The target is a DUF6968 domain-containing protein from Mycobacteriaceae.

Target sequence: MDLQFDQPIAEREIERSDGGPDVIVKLGPPRPMNPDLPDAGWYCPYRIESLDAEPLVSFGAGIDGIQAIILSLAKIGDYLNSRTDAGLNFLDMDYCGFLSAKLPPVAPVAGR

Starting nanobody, numbered sequentially along the chain: EVQVVESGGGLVQPGGSLRLSCAASGFTLTDIPLLMGWYRQAPGNQHERVAIIDNFGINIYPDSVKGRFTISRDNAKNTGYLQMNSLKSEDTAVYYCAAVIESDTPELYWGQGTQVTVSS

The two are predicted to dock like this:
Amino acid sequence: MDLQFDQPIAEREIERSDGGPDVIVKLGPPRPMNPDLPDAGWYCPYRIESLDAEPLVSFGAGIDGIQAIILSLAKIGDYLNSRTDAGLNFLDMDYCGFLSAKLPPVAPVAGR
Amino acid sequence: EVQVVESGGGLVQPGGSLRLSCAASGFTLTDIPLLMGWYRQAPGNQHERVAIIDNFGINIYPDSVKGRFTISRDNAKNTGYLQMNSLKSEDTAVYYCAAVIESDTPELYWGQGTQVTVSS
């Protein structure tokens, strides 16, 4: 499966206050959407384990590999932040340490 | 089940403008494409990407069309657009839209293509 990976490039353990096991977030290496068309974008697979009965396996996509990673991290953050039922915390903080999917728009004028 | 359909192609004189549309449909999960791009192919050439836009609105263009082409998207309609201005005979090609959809398979979904012909 295209979303499979053996070695994550990064992972994070997140504690639960509901008594469940630590949630494990694994980020896979970014890959081209089509190896024969390297300018057709990239995807970055990820996996979230021990939050639900089955692991969540998904991906983010972007113009290049870095953008795919950024978008995958944003999707992970949005998903974990939506799971208020589990009491997720990272380093004893109420958030999981991931950015939101909503980034400020690129401003063409001095407004930034 | 996922479908991507281009429209807006046609015959136009050099210096003219066209706006292409790319409608994506048939989703069972989310209605918002993760990535949308426009590609063109003239006879005897390989595909050339002319624009790509992500969920952040970041977009890029090759030098051949920069300043003349603008990609945009309307997420409420699951539709992307390519505004093509100052068209040249070299822009004559079949234009294809491609989209990456939220699914359990990371693949590009291609349209059938729309012909753009720039001639005097």

Every structure and binding outcome here is a computed prediction, not a measurement.

## Variant 1: V100I

We begin in the binder's CDR3 with V100I, which is predicted to bind worse than the starting design, our baseline. Val100 rests against the target's Met33 and Phe59. With isoleucine, the complex cannot be modelled reliably, so we have no new contacts to inspect. Perhaps there is little room for the extra carbon.

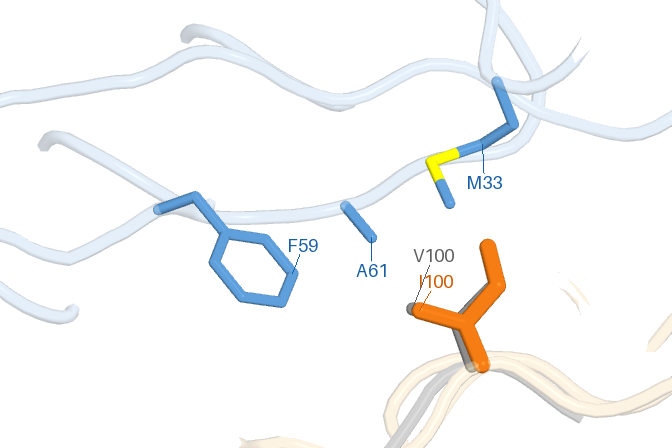
V100I beside target Met33, Phe59 and Ala61, with the old side chain in gray, the new one in orange and target residues in blue. The close-ups each come from a single predicted structure, whose polar contacts are dashed; the description keeps to bonds found in a majority of the models.

## Variant 2: L35N

Over in CDR1 we have L35N, and predicted affinity falls. Leu35 lies against target Gly62, where the lack of a side chain leaves backbone for a leucine to cover. Asparagine is shorter and polar and may cover it poorly, though this variant's placement is too uncertain for us to check.

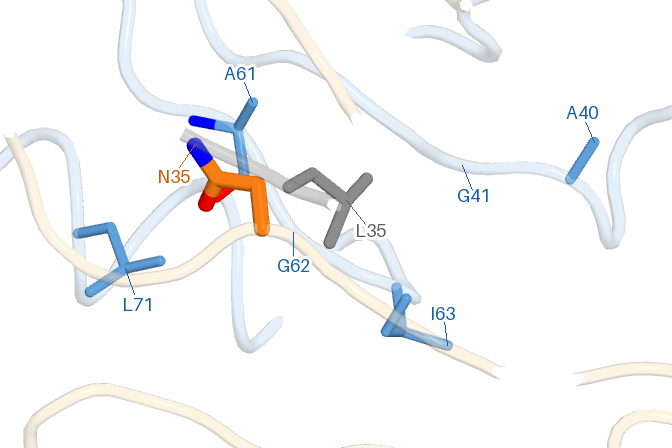
L35N with target Ala40, Gly41, Ala61, Gly62, Ile63 and Leu71.

## Variant 3: P33N

P33N, also in CDR1, is predicted to bind better. Neither residue keeps a consistent contact with the target, so look at the neighbours. Binder Leu34 now reaches target Leu71, binder Leu35 reaches target Ala61, and binder Asn55 replaces Asp54 against that same Leu71. Proline restricts the backbone, and removing it plausibly lets the loop settle. This becomes our baseline.

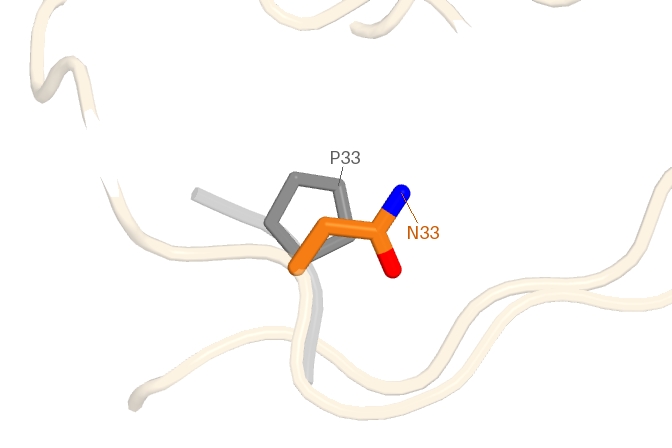
P33N, with no target residue close enough to draw.

## Variant 4: I58N

With I58N in CDR2, predicted affinity rises. Ile58 sits against target Ile63, whereas the asparagine only grazes the target's Ile63 and Gln67. Meanwhile, binder Asp54 gains contact with Ile63. Giving up a hydrophobic contact may let the neighbouring part of the loop fit more comfortably. We carry I58N forward alongside P33N.

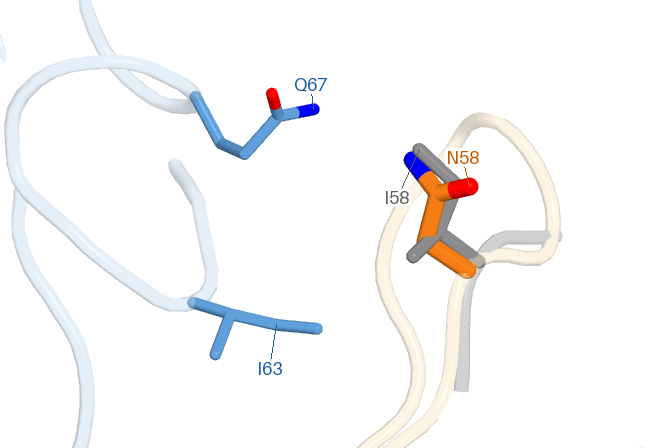
I58N beside target Ile63 and Gln67.

## Variant 5: D54F

Staying in CDR2, D54F is predicted to bind far worse. Asp54 touches target Ile63 and hydrogen-bonds to target Gln67; phenylalanine leans on Gln67 but cannot make that bond. CDR1 gains some contacts and loses others, and binder Ile52 comes off target Ile63. The ring seems to disturb the fit well beyond its own position.

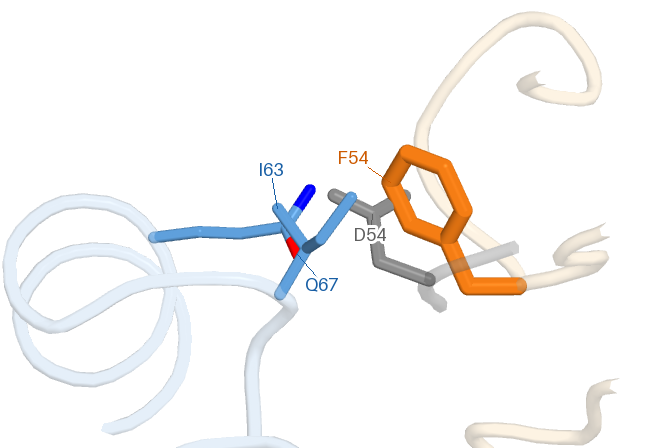
D54F with target Ile63 and Gln67.

## Variant 6: E102D

E102D shortens a CDR3 side chain by one carbon, and predicted affinity rises. Both acids form a salt bridge with target Lys75, so the differences lie elsewhere. Binder Ile32 now meets the target's Leu71 and Lys75, and binder Asn33 hydrogen-bonds to the backbone of target Phe59. A few contacts go, including the bond from binder Asp54 to target Gln67. The shorter acid may draw CDR1 toward the target's helix. E102D joins the baseline.

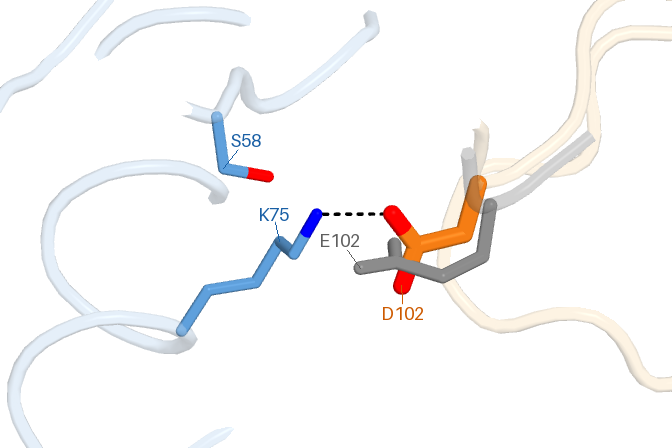
E102D next to target Ser58 and Lys75.

## Variant 7: L35F

Back in CDR1, L35F makes predicted affinity fall sharply. In the current baseline, Leu35 covers the target's Gly41, Ala61, Gly62 and Ile63. Phenylalanine loses Ala61, and binder Asn33 stops lying along the target strand from Phe59 to Ala61. Hydrophobic character alone appears insufficient here, and the larger ring probably props the loop away.

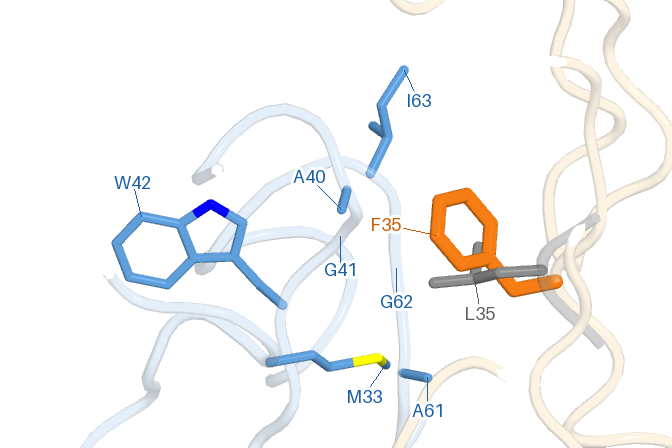
L35F among target residues including Gly41, Ala61, Gly62 and Ile63.

## Variant 8: I101A

The CDR3 change I101A is predicted to bind far worse. Ile101 only brushes target Phe59, and alanine has no lasting contact, so direct interactions hardly explain a loss this large. Binder His47 does lose target Leu37, and binder Pro106 loses target Met33. One possibility is that Ile101 supports the shape of CDR3.

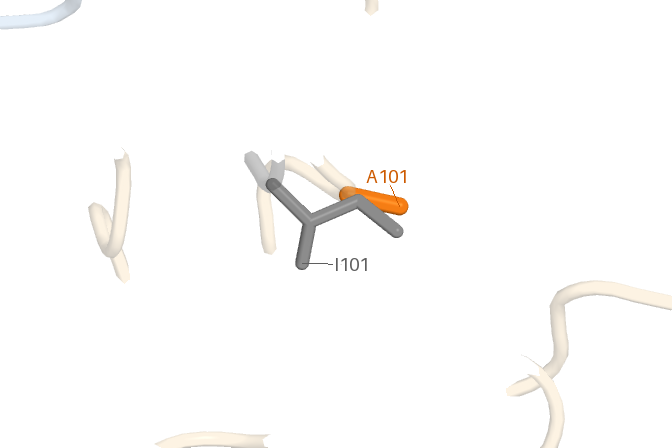
I101A, with no target residue near enough to show.

## Variant 9: P106L

Further along CDR3, P106L lowers predicted affinity. Pro106 nestles among the target's Leu3, Met33, Tyr43 and Phe59, and leucine reaches the same partners, so their identities don't explain the result. Proline's compact ring may suit these aromatic surfaces better, or its rigidity may steady the loop.

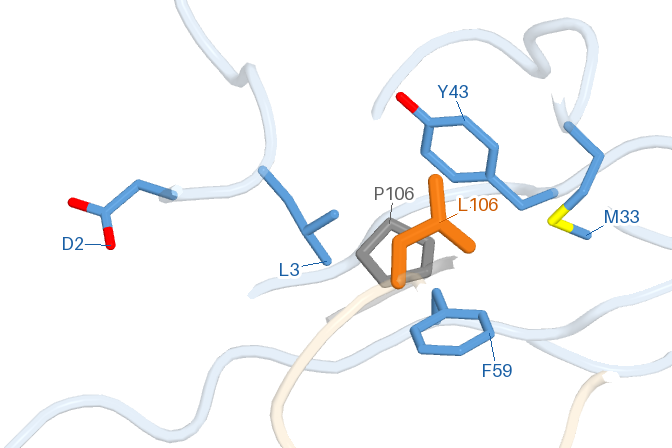
P106L with target Asp2, Leu3, Met33, Tyr43 and Phe59.

## Variant 10: D102L

Now take D102L, which is predicted to bind far worse. The salt bridge to target Lys75 disappears, leaving the leucine only a glancing contact with target Phe59. Binder Ile32 also loses target Leu71, and binder Asn33 loses packing against the target's Gly60 and Ala61. The charge pair looks like an anchor that also helps position CDR1.

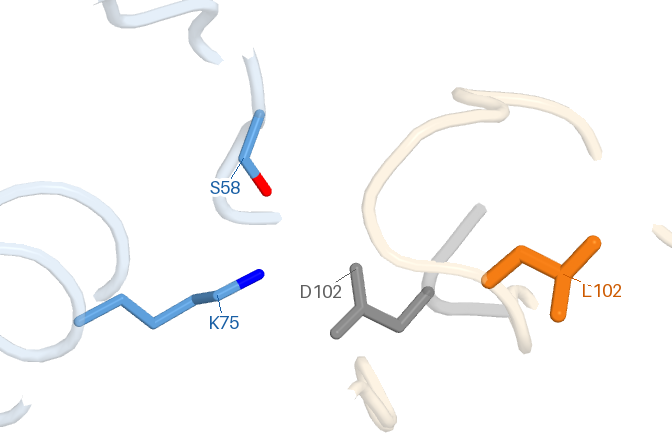
D102L beside target Ser58 and Lys75.

## Variant 11: N33E

Predicted affinity falls with N33E. In the baseline, Asn33 lies along the target strand and hydrogen-bonds to its backbone at Phe59 and Ala61. Glutamate holds no stable contact. Binder Ile32 leaves the target's helix, while binder Leu34 takes up the target's Phe59, Ala61 and Leu71. A charged group may be costly beside this largely nonpolar surface.

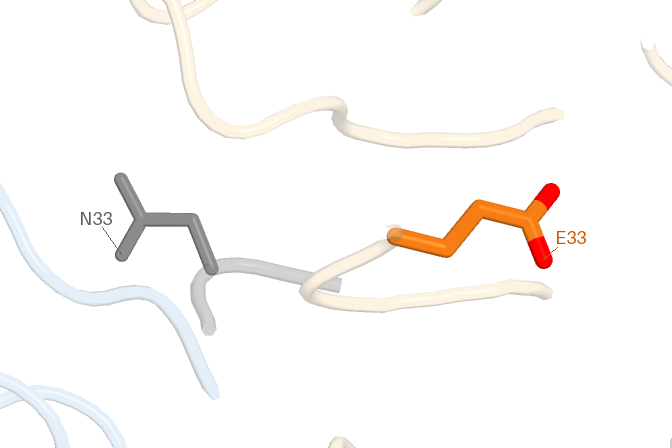
N33E, with the old binder laid onto the new pose and no target residue close enough to draw.

## Variant 12: V100T

V100T swaps a methyl group for a hydroxyl and is predicted to bind worse. Both side chains touch target Met33, and their shapes are nearly alike. That points to polarity as the likely cost: a hydroxyl gives up contact with water and gets little back from a methionine.

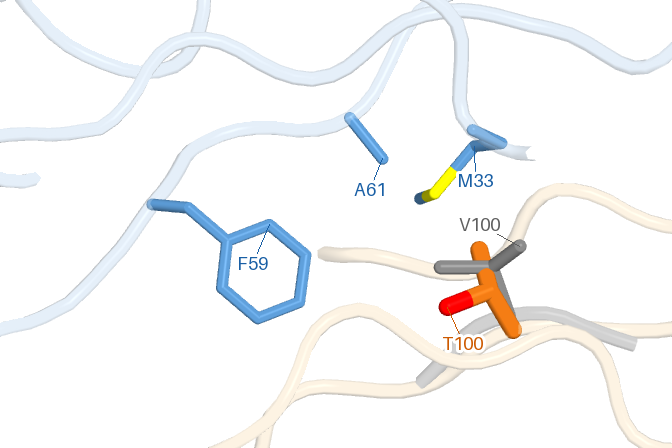
V100T near target Met33, Phe59 and Ala61.

## Variant 13: L35Q

With L35Q, predicted affinity falls steeply. Of the target patch that leucine covers, Gly41 and Ala61 through Ile63, glutamine retains only Gly62. Binder Tyr39 also loses target Ala40, and binder Leu108 loses target Met33. Hydrogen bonds appear elsewhere without making up the difference. As with asparagine, a polar amide seems a poor substitute here.

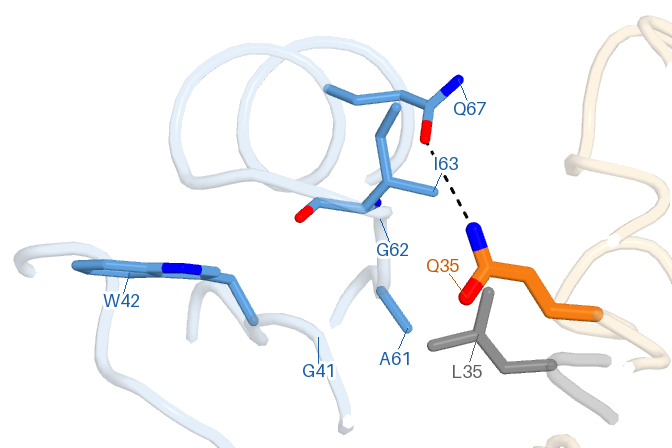
L35Q with target Gly41, Trp42, Ala61, Gly62, Ile63 and Gln67.

## Variant 14: L108S

Near the end of CDR3, L108S is predicted to bind worse. Leu108 presses against target Met33, while serine just skims the target's Met33 and Ala40. A small polar side chain probably leaves that greasy methionine less well covered.

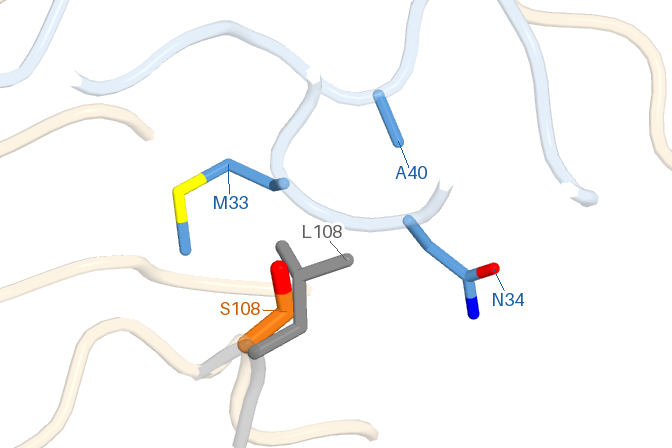
L108S beside target Met33, Asn34 and Ala40.

## Variant 15: T105I

T105I, also in CDR3, leaves predicted affinity about the same. Threonine makes faint contact with target Phe59, and isoleucine adds only a similarly faint one with target Asp2. This looks like the rim of the interface, where extra hydrophobic surface has little to bury against. The baseline keeps Thr105.

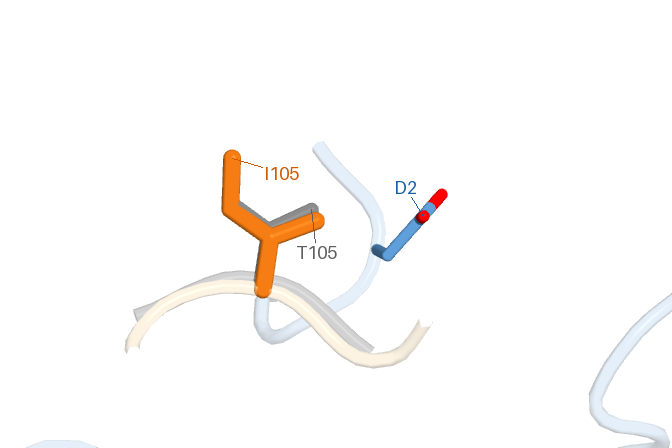
T105I near target Asp2.

## Variant 16: I52F

In CDR2, I52F is predicted to bind far worse. Either residue contacts target Ile63, but with the ring present, binder Leu35 loses that same partner and binder Pro106 loses target Met33. Despite new contacts with the target's Asp39 and Gln67, the added bulk appears to crowd the hydrophobic centre of the interface.

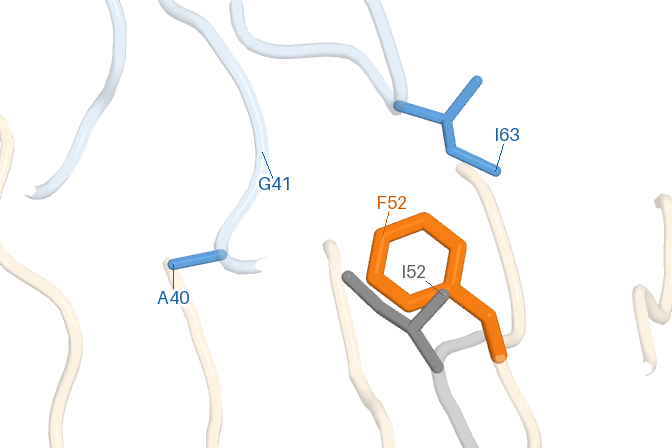
I52F with target Ala40, Gly41 and Ile63.

## Variant 17: N33L

With N33L in CDR1, predicted affinity is essentially unchanged. Leucine gives up asparagine's hydrogen bonds to the target backbone and finds no regular partner. As with glutamate, binder Ile32 leaves the helix and binder Leu34 takes up the target's Phe59, Ala61 and Leu71. So those bonds seem dispensable, and glutamate's penalty more likely reflects its charge. Asn33 stays in the baseline.

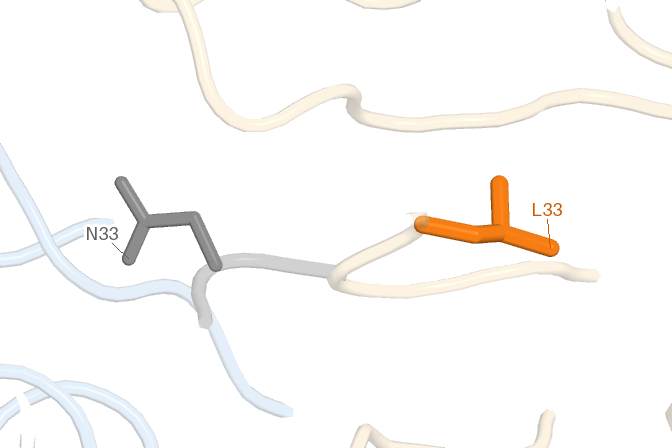
N33L, with the old binder overlaid on the new pose and no target residue near enough to show.

## What the predictions favor

The best design in the series combines P33N, I58N and E102D. It is predicted to bind far better than the start, with moderate confidence in the modelled interface.

Its sequence is: EVQVVESGGGLVQPGGSLRLSCAASGFTLTDINLLMGWYRQAPGNQHERVAIIDNFGNNIYPDSVKGRFTISRDNAKNTGYLQMNSLKSEDTAVYYCAAVIDSDTPELYWGQGTQVTVSS

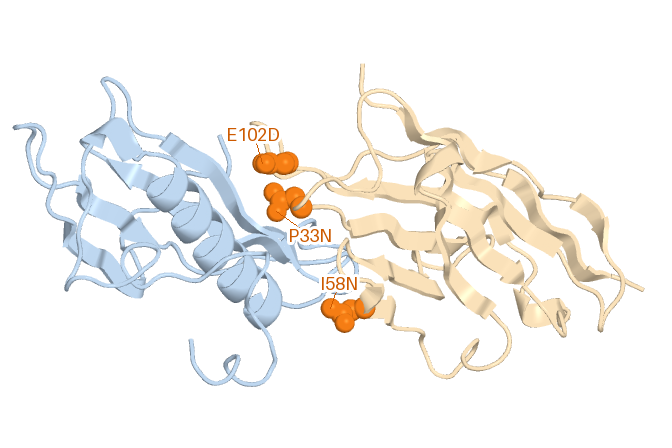
The whole final complex, with the target in pale blue, the binder in pale orange and the side chains changed by P33N, I58N and E102D as orange spheres.

So what does this target want? First, the predictions favor hydrophobic side chains of closely matched size. Binder Leu35 covers the target's glycine-rich patch, and binder Ile52 meets target Ile63. Around target Met33, the binder does best with Val100, Pro106 and Leu108, and Ile101 matters despite scant contact. Framework residues Tyr39, His47, Arg49 and Trp110 meet the target loop from Leu37 to Ala40, but no variant tests them.

Second, they favor an acid at binder position 102, opposite target Lys75, with aspartate ahead of glutamate. In CDR2, they prefer asparagine to isoleucine at 58. At binder position 33, asparagine beats proline and leucine does about as well as asparagine, which suggests a need for an uncharged residue that frees the backbone.

Finally, they argue against giving the binder phenylalanine at 35, 52 or 54, polar side chains at 35, 100 or 108, or a negative charge at 33. Extra hydrophobic bulk at 100 or 106 also lowers predicted affinity. In these models, the target rewards a snug nonpolar fit with a short salt bridge beside it.